Mutating an antibody Fv against an Hsp20 family protein

The target was an Hsp20/alpha crystallin family protein from Candidatus Bathyarchaeota, possibly a single domain of it: MPNKTIAKEKPEEKLVPVATPEACIDHDEEAYYIQVELPGVKKENVSLSMTEQSFCIQGTRENLVFAGCFILAHPVKEDEAKAKFENGLLNITVPLKQPLKGKKIPIE

The starting Fv, numbered sequentially along its heavy and light chains, was: VH: QVQLVQSGAEVRKPGASVKVSCKASGDSFFMYAFSWVRQAPGQGLEWMGSIFPAFGITAYAQKFQGRVTITADESTSTAYMELSSLRSEDTAIYYCARGNLTFNVTDSWGKGTLVTVSS VL: DIQMTQSPSTLSASIGDRVTITCRASEGVGYRLAWYQQKPGKAPKLLIYKASTLASGAPSRFSGSGSGTDFTLTISSLQPDDFATYYCQQYFSTPYTFGGGTKLEIK

Folding the sequences together gives this model.
């Protein structure tokens, strides 16, 4: 009898889509104010990490994963960031590393 | 600025596997998404899957589920795609592409790796 | 999966013409729509992202419009260098599906 290797049909795994969350990123002279939309995500399934010039968000819900990273134009004090999650909205406030203060420049 | 350097062309027999590499130059490999897109001769672009190293997440097109494995090695800034149980229909150019940090849209492409599957 | 239907599949046009190519998503993708240009033997090149934002290095004669399900790529005045195949791609959610492509032939 010839030896035949019958390829085992692999079980269908449930594919969970990955989508980039919507984010609104604003700042004033002192801090960034960031709002990230994570509809249907529970607080315990939200992950936020920050560097001096970026942040990454993951939020997992039934049948969808939100994941995205965002660059900040100005460096921040990431260890002073505060985040609050309510009703599918992640609100982040983080101080700028150097406040944006104007200085008068003499004209020669 | 990033350059994506892919491994060289491969020839395989049906039933074999192939593993293509994609080395990214530049900073912050960890912070990007890396996608594999193939193009058979005379055909369009076909997304195979993406890896998101920052999250440890990999997503695959259903067509390739169970045959494709996408991995990343942060220490060498290299993404990999392995396709198993090869068929002649898998003959294609395999591109790696890097996603933009802000919008997760592909902003850089490798030159492609030709994989030929023939008896 | 979100299907991307691109039309026409082939388009013939003369230098100087205004050219439009359409892309329709089977589900809303917001503004997460990209357009790529591909010349024979070369990797695709990003032209447009966020439906309407011109990529760095892309010629200003290219523009994109639309949101949700209906999107258009426009070339305001066709140049010889624009002979290529164009693809749309949604990047709203995985799988990040491509349109079938539009081959633009200059005639």
């Amino acid at each position: 009898m010839p030896n035949k290797t019958i390829a085992k049909e692999k079980p269908e795994e449930k594919l969970v889509p990955v989508a980039t969350p919507e984010a609104c990123i604003d700042h004033d002279e002192e801090a960034y104010y960031i709002q990230v939309e994570l509809p249907g995500v529970k607080k315990e399934n939200v992950s936020l990490s920050m560097t001096e010039q970026s942040f990454c968000i993951q939020g997992t819900r039934e049948n969808l994963v939100f994941a995205g990273c965002f660059i900040l134009a100005h460096p921040v004090k990431e260890d002073e960031a505060k985040a609050k999650f309510e009703n599918g909205l992640l609100n982040i406030t983080v101080p700028l590393k150097q406040p944006l203060k104007g200085k008068k420049i003499p004209i020669e | 600025q990033v350059q994506l350097v892919q491994s060289g062309a491969e020839v395989r027999k049906p039933g074999a596997s192939v593993k293509v590499s994609c080395k990214a130059s530049g900073d912050s490999f960890f912070m990007y998404a890396f996608s594999w897109v193939r193009q058979a001769p005379g055909q369009g672009l076909e997304w195979m899957g993406s890896i998101f190293p920052a999250f440890g997440i990999t997503a695959y097109a259903q067509k390739f589920q169970g045959r494709v494995t996408i991995t990343a090695d942060e220490s060498t800034s290299t993404a990999y795609m392995e396709l198993s149980s090869l068929r002649s229909e898998d003959t294609a150019i395999y591109y790696c592409a890097r996603g933009n940090l802000t919008f997760n849209v592909t902003d850089s492409w490798g030159k492609g790796t030709l994989v030929t599957v023939s008896s | 999966d979100i299907q991307m239907t691109q039309s026409p599949s082939t388009l013939s046009a003369s230098i100087g013409d205004r050219v439009t190519i359409t892309c329709r998503a089977s589900e809303g993708v917001g503004y997460r729509l990209a357009w790529y240009q591909q010349k024979p033997g070369k990797a695709p090149k990003l032209l447009i992202y966020k439906a309407s934002t011109l990529a760095s290095g892309a010629p200003s004669r290219f523009s994109g419009s639309g949101s949700g399900t209906d999107f258009t790529l426009t070339i305001s005045s066709l140049q010889p260098d624009d002979f290529a195949t164009y693809y749309c791609q949604q990047y709203f959610s995985t799988p990040y599906t491509f349109g079938g492509g539009t081959k633009l032939e200059i005639k």

All structures and effects on binding described here were predicted by computer, not measured.

The first mutant changed heavy alanine 59 to phenylalanine, and the modelled interface deteriorated sharply. In the starting design, which served as the reference, this CDR-H2 alanine just grazed target Val18. The mutant could not be placed reliably on the target, perhaps because a large ring did not fit where a methyl group had been.

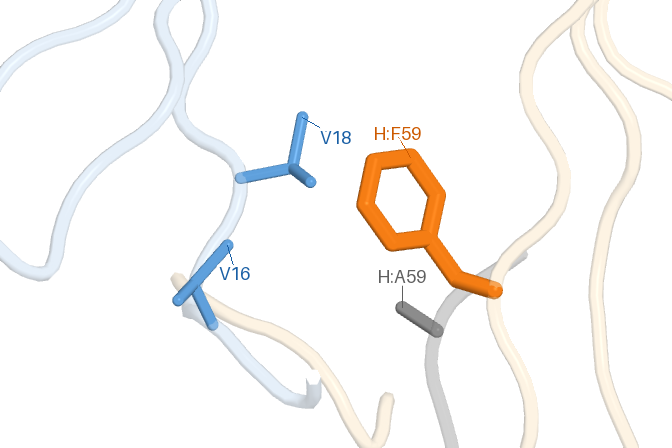
Heavy alanine 59 to phenylalanine beside target Val16 and Val18, with the old side chain gray, the new one orange and the target blue. Here and below, any dashes link polar atoms that lie close in one sampled model; a bond that most other predictions lack is treated as absent in the text.

Changing light threonine 94 to serine also caused a large deterioration. Thr94, in CDR-L3, paired its backbone with that of target Val18 and made a further hydrogen bond to the same backbone. Serine keeps the hydroxyl, yet no dependable binding pose emerged. The missing methyl group may have helped to orient these bonds.

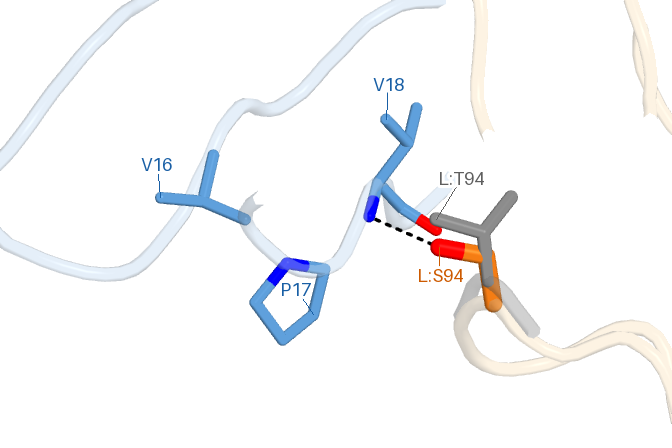
Light threonine 94 to serine, with target Val16, Pro17 and Val18.

With light serine 93 changed to isoleucine, the modelled interface improved. The CDR-L3 serine had rested against target Ala19, whereas isoleucine lay against Pro17, plausibly a good partner for a branched hydrocarbon. Light Arg32 lost a hydrogen bond to the backbone of target Pro21, but light Tyr91 gained packing and a hydrogen bond at target Thr20, and heavy Thr102 met target Phe70. This mutant became the reference.

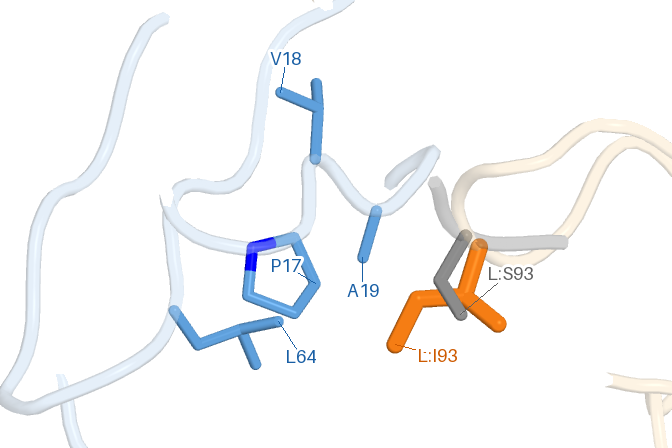
Light serine 93 to isoleucine, with target Pro17, Val18, Ala19 and Leu64.

Heavy phenylalanine 55 to valine left the modelled interface essentially unchanged. The CDR-H2 ring had covered target strand residues Cys56, Ile57, Gln58 and Ala67, and valine reached all but Ala67. The Fv shifted, and new contacts, including a hydrogen bond from the heavy Ala54 backbone to target Ser49, may have offset those lost. Phenylalanine was retained.

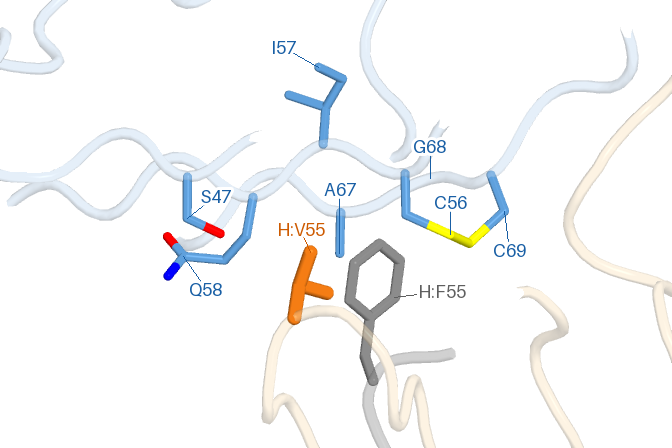
Heavy phenylalanine 55 to valine, with target Cys56 to Gln58 and Ala67 to Cys69.

The modelled interface deteriorated greatly when heavy asparagine 104 was changed to phenylalanine. The CDR-H3 asparagine had no consistent target contact, and the ring only brushed target Thr20. Meanwhile heavy Thr102 lost target Phe70, and light Tyr91 lost its packing against Thr20. The added bulk probably disturbed its neighbours, and the mutation was dropped.

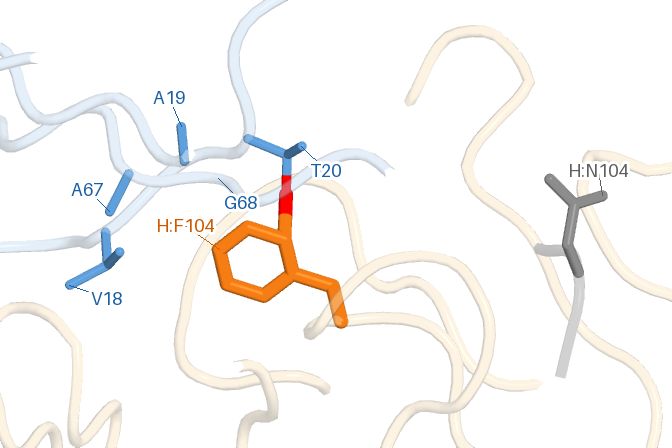
Heavy asparagine 104 to phenylalanine near target Val18 to Thr20, Ala67 and Gly68, with the old binder laid onto the new pose.

The next mutant changed heavy tyrosine 32 to isoleucine, and the modelled interface improved. The CDR-H1 tyrosine had leaned on target Ile71, while isoleucine found no lasting partner. Elsewhere, light Tyr31 came to lie against target Glu22. The contacts did not clearly explain the gain, which may have been indirect. Ile32 joined light Ile93 in the reference.

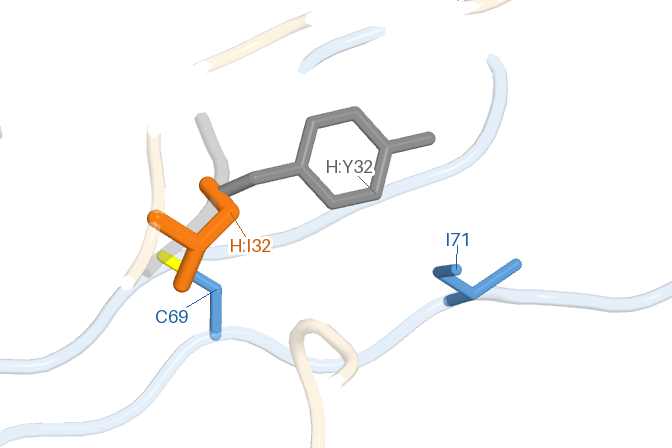
Heavy tyrosine 32 to isoleucine, with target Cys69 and Ile71.

Light phenylalanine 92 to tyrosine made no appreciable difference to the modelled interface. Both rings lay against target Ala19, and this CDR-L3 position kept its backbone hydrogen bond with target Thr20. The pose moved and heavy Val105 reached target Ile71, but the extra hydroxyl brought no evident benefit. The reference stood.

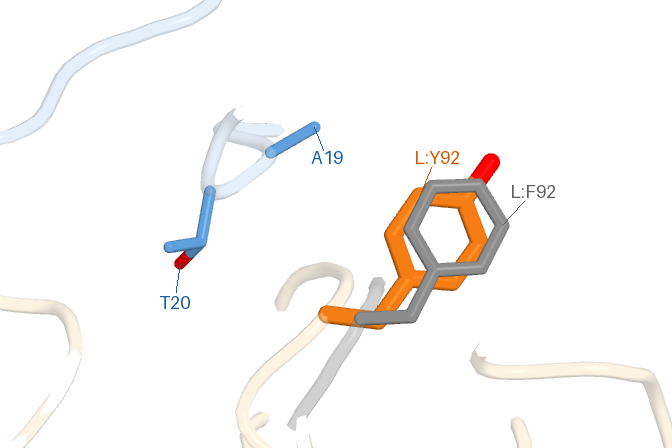
Light phenylalanine 92 to tyrosine, with target Ala19 and Thr20.

After light tyrosine 31 was changed to asparagine, the modelled interface held about level. The CDR-L1 tyrosine had packed against target Glu22 and hydrogen-bonded to it through its backbone, whereas asparagine hardly reached it. In the shifted pose, heavy Phe55 left target Ala67, Gly68 and Cys69 and met Ser47, while heavy Phe52 took up Ala67. These exchanges apparently balanced, and tyrosine stayed.

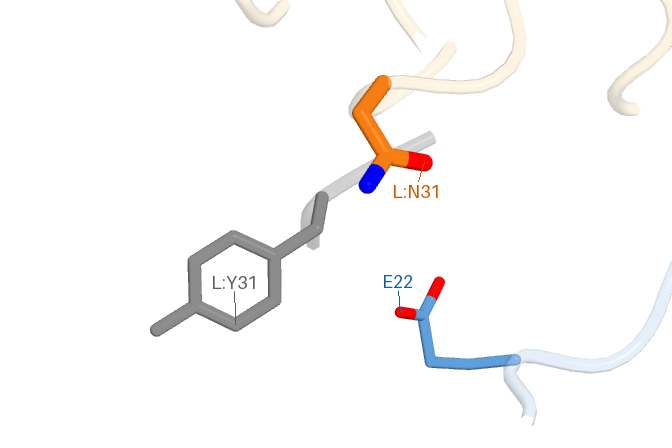
Light tyrosine 31 to asparagine, with target Glu22.

One mutant combined heavy phenylalanine 52 to tyrosine, heavy phenylalanine 55 to glycine and light tyrosine 91 to glutamate. Its modelled interface deteriorated severely. Tyr52 kept target Val18 and added Ala67, but Gly55 gave up the ring's broad cover of the target strands for a faint touch on Gln58. Glu91 kept the backbone hydrogen bond to target Thr20 without the packing. Lost hydrophobic cover was a plausible cause, although no single mutation could be blamed, and all were discarded.

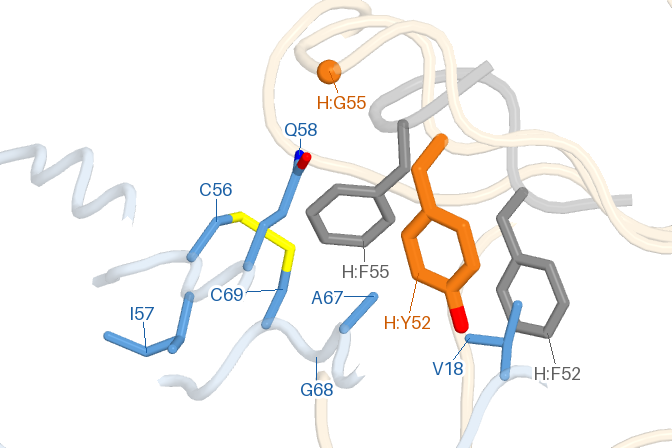
Heavy phenylalanine 55 to glycine and phenylalanine 52 to tyrosine, with target Val18, Cys56 to Gln58 and Ala67 to Cys69.

Heavy phenylalanine 103 to threonine produced a steep deterioration of the modelled interface. The CDR-H3 ring had only skimmed target Thr20 and Cys69, and threonine made no regular contact. As the Fv moved, light Tyr31 and Tyr91 lost their hydrogen bonds to target Glu22 and Thr20, respectively. Phe103 was kept, and may have mattered more as a support for the binding loops than as a contact.

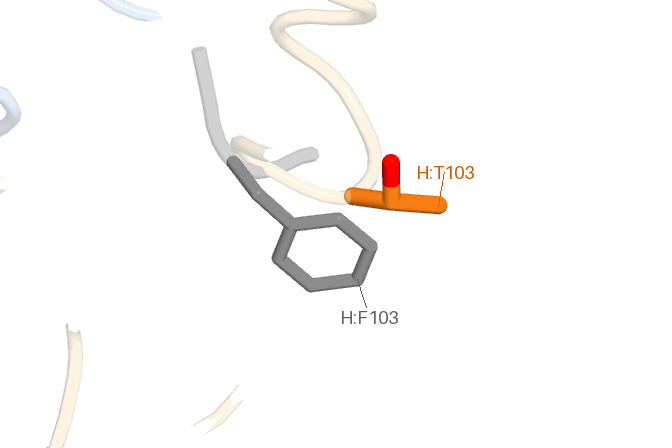
Heavy phenylalanine 103 to threonine, with the old binder laid onto the new pose and no target residue close enough to draw.

When light phenylalanine 92 was changed to isoleucine, the modelled interface deteriorated. The backbone hydrogen bond with target Thr20 survived, but the side chain no longer met Ala19, and light Arg32 lost its bond to the Thr20 backbone in the altered pose. Since tyrosine had been tolerated, an aromatic ring seemed to suit this position better than a branched chain. The mutant was set aside.

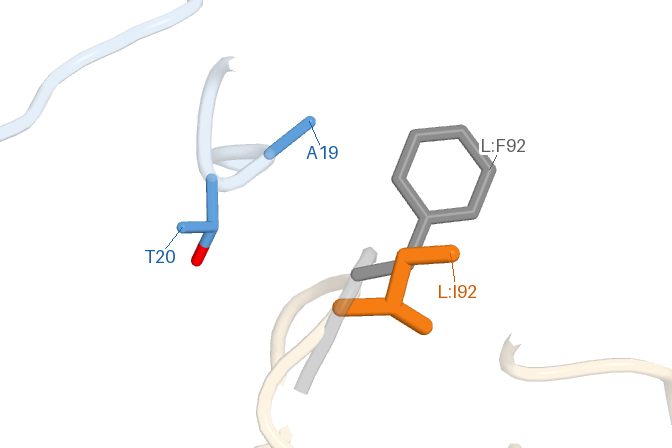
Light phenylalanine 92 to isoleucine, with target Ala19 and Thr20.

Heavy phenylalanine 103 to leucine, light tyrosine 91 to leucine and light isoleucine 93 to phenylalanine were introduced together, and the modelled interface deteriorated drastically. In the reference, Phe103 skimmed target Thr20 and Cys69, Tyr91 held Thr20, and Ile93 lay against target Pro17 and Leu64. The mutant had no trustworthy pose and was rejected. All the replacements were hydrophobic, suggesting that shape also mattered, but their effects could not be separated.

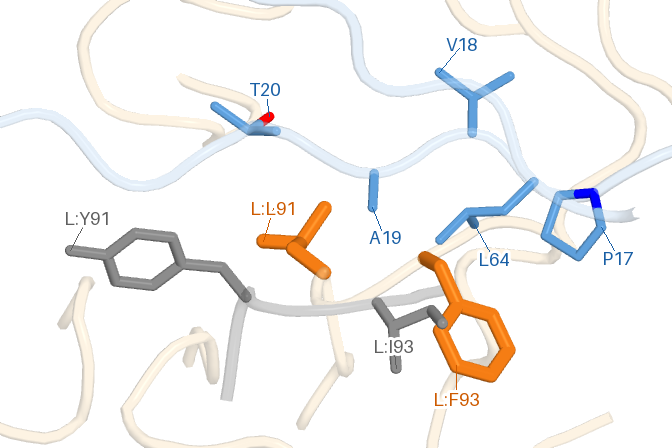
Light isoleucine 93 to phenylalanine and tyrosine 91 to leucine, with target Pro17 to Thr20 and Leu64.

Changing heavy threonine 102 to serine had little effect on the modelled interface. Either residue at this CDR-H3 position met target Phe70, although heavy Phe55 lost target Gly68 and light Tyr31 lost its packing against target Glu22. Unlike that of light Thr94, this methyl group appeared dispensable. With nothing gained, threonine remained.

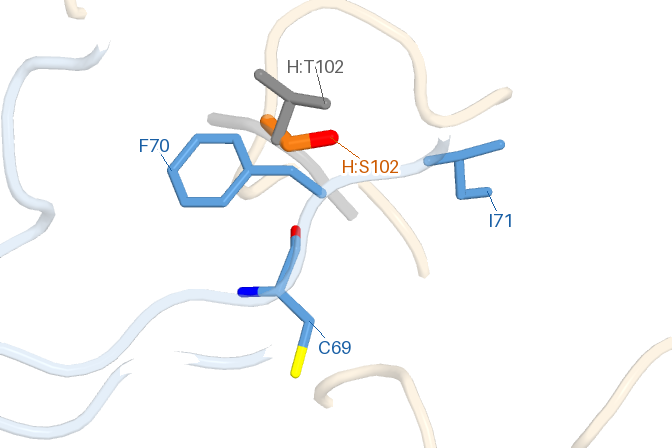
Heavy threonine 102 to serine, with target Cys69, Phe70 and Ile71.

A further mutant carried heavy methionine 31 to isoleucine, heavy isoleucine 32 to tyrosine and heavy alanine 54 to isoleucine, and the modelled interface improved. None of these positions had a stable target contact in the reference. Now Ile31 in CDR-H1 met target Cys69 and Ile54 in CDR-H2 met target Cys56, while the restored Tyr32 had no consistent partner. The pose shifted, and light Tyr31 lost its hold on target Glu22. Nonpolar packing against the cysteines may have outweighed that loss, though no mutation could be credited alone. The whole set entered the reference.

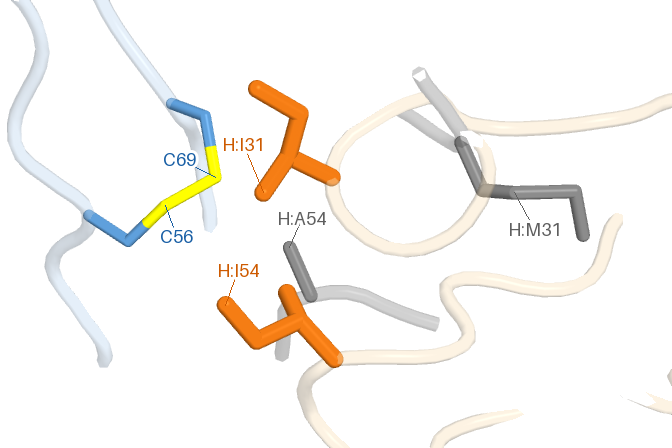
Heavy methionine 31 to isoleucine and alanine 54 to isoleucine, with target Cys56 and Cys69 and the old binder laid onto the new pose.

Heavy isoleucine 57 to valine made the modelled interface deteriorate markedly. The CDR-H2 isoleucine had lightly touched target Val18, Gln58, Val65 and Ala67, and the shorter valine no longer reached Val65 or Ala67 in the shifted pose. Such faint contacts hardly explained so large an effect, though isoleucine may have filled a gap between the target's loop and strands. It was retained.

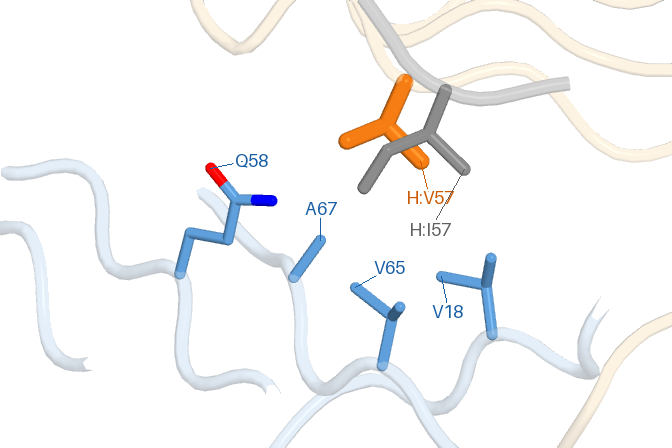
Heavy isoleucine 57 to valine, with target Val18, Gln58, Val65 and Ala67.

The modelled interface was much the same after heavy phenylalanine 52 was changed to leucine. This CDR-H2 position traded target Val18 for Ala67 as the Fv moved. Heavy Ile57 settled against target Val18 and Gln58, while heavy Phe55 withdrew from target Ala67, Gly68 and Cys69. Neighbouring hydrophobic residues seemed able to share the work, and the reference was kept.

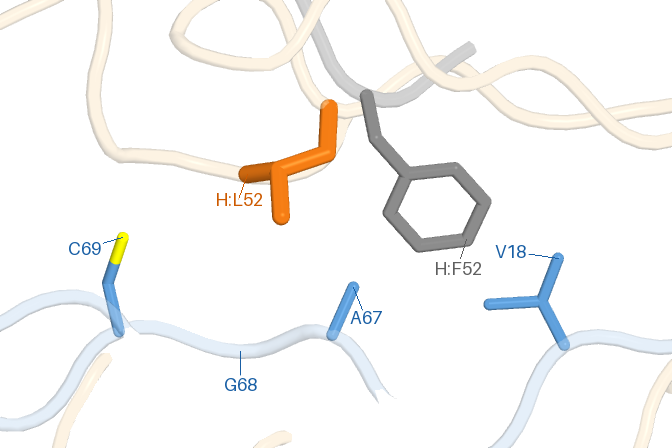
Heavy phenylalanine 52 to leucine, with target Val18, Ala67, Gly68 and Cys69.

Light tyrosine 96 to valine led to a large deterioration of the modelled interface. The CDR-L3 tyrosine had only a glancing contact with target Val18, and valine had no steady one. The pose changed and light Thr94 lost its packing against Val18, so the ring may have braced that part of the loop. The mutation was not adopted.

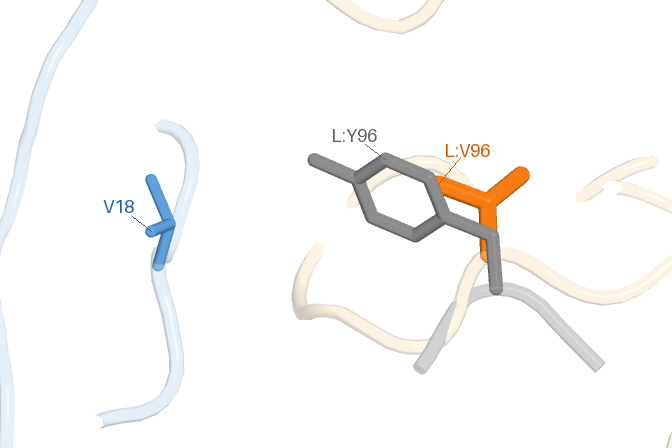
Light tyrosine 96 to valine, with target Val18.

The best design therefore carried light Ile93, heavy Ile31 and heavy Ile54, with heavy position 32 back at its original tyrosine. Its modelled interface was greatly improved over the start, although the prediction was only moderately confident.

Its sequence was: VH: QVQLVQSGAEVRKPGASVKVSCKASGDSFFIYAFSWVRQAPGQGLEWMGSIFPIFGITAYAQKFQGRVTITADESTSTAYMELSSLRSEDTAIYYCARGNLTFNVTDSWGKGTLVTVSS VL: DIQMTQSPSTLSASIGDRVTITCRASEGVGYRLAWYQQKPGKAPKLLIYKASTLASGAPSRFSGSGSGTDFTLTISSLQPDDFATYYCQQYFITPYTFGGGTKLEIK

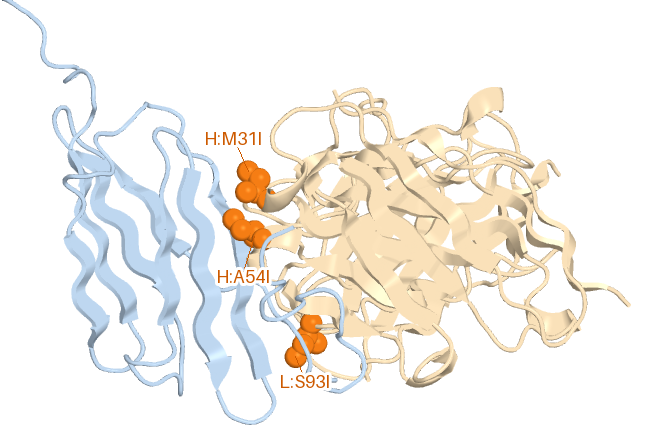
The final complex, with the target pale blue, the binder pale orange and side chains that differ from the start as orange spheres.

Overall, the predictions favored a binder that held both the target's loop from Leu15 to Glu22 and its neighbouring strands. Along the loop, they favored light Thr94 hydrogen-bonded to the target Val18 backbone, isoleucine at light 93 against target Pro17, Ala19 and Leu64, and an aromatic ring at light 92. Light Arg32 supplied a salt bridge to target Glu22, though it was never varied. On the strands, they favored hydrophobic side chains at heavy 31, 54 and 55 over target Cys56 and Cys69, with heavy Leu101 and Thr102 against target Ile71 and Phe70. Smaller residues of similar character were tolerated at heavy 52, 55 and 102. The changes to avoid, by these predictions, were bulky rings at heavy 59 and 104 and the trimming of light Thr94, light Tyr96, heavy Ile57 or heavy Phe103, even where the side chain scarcely met the target.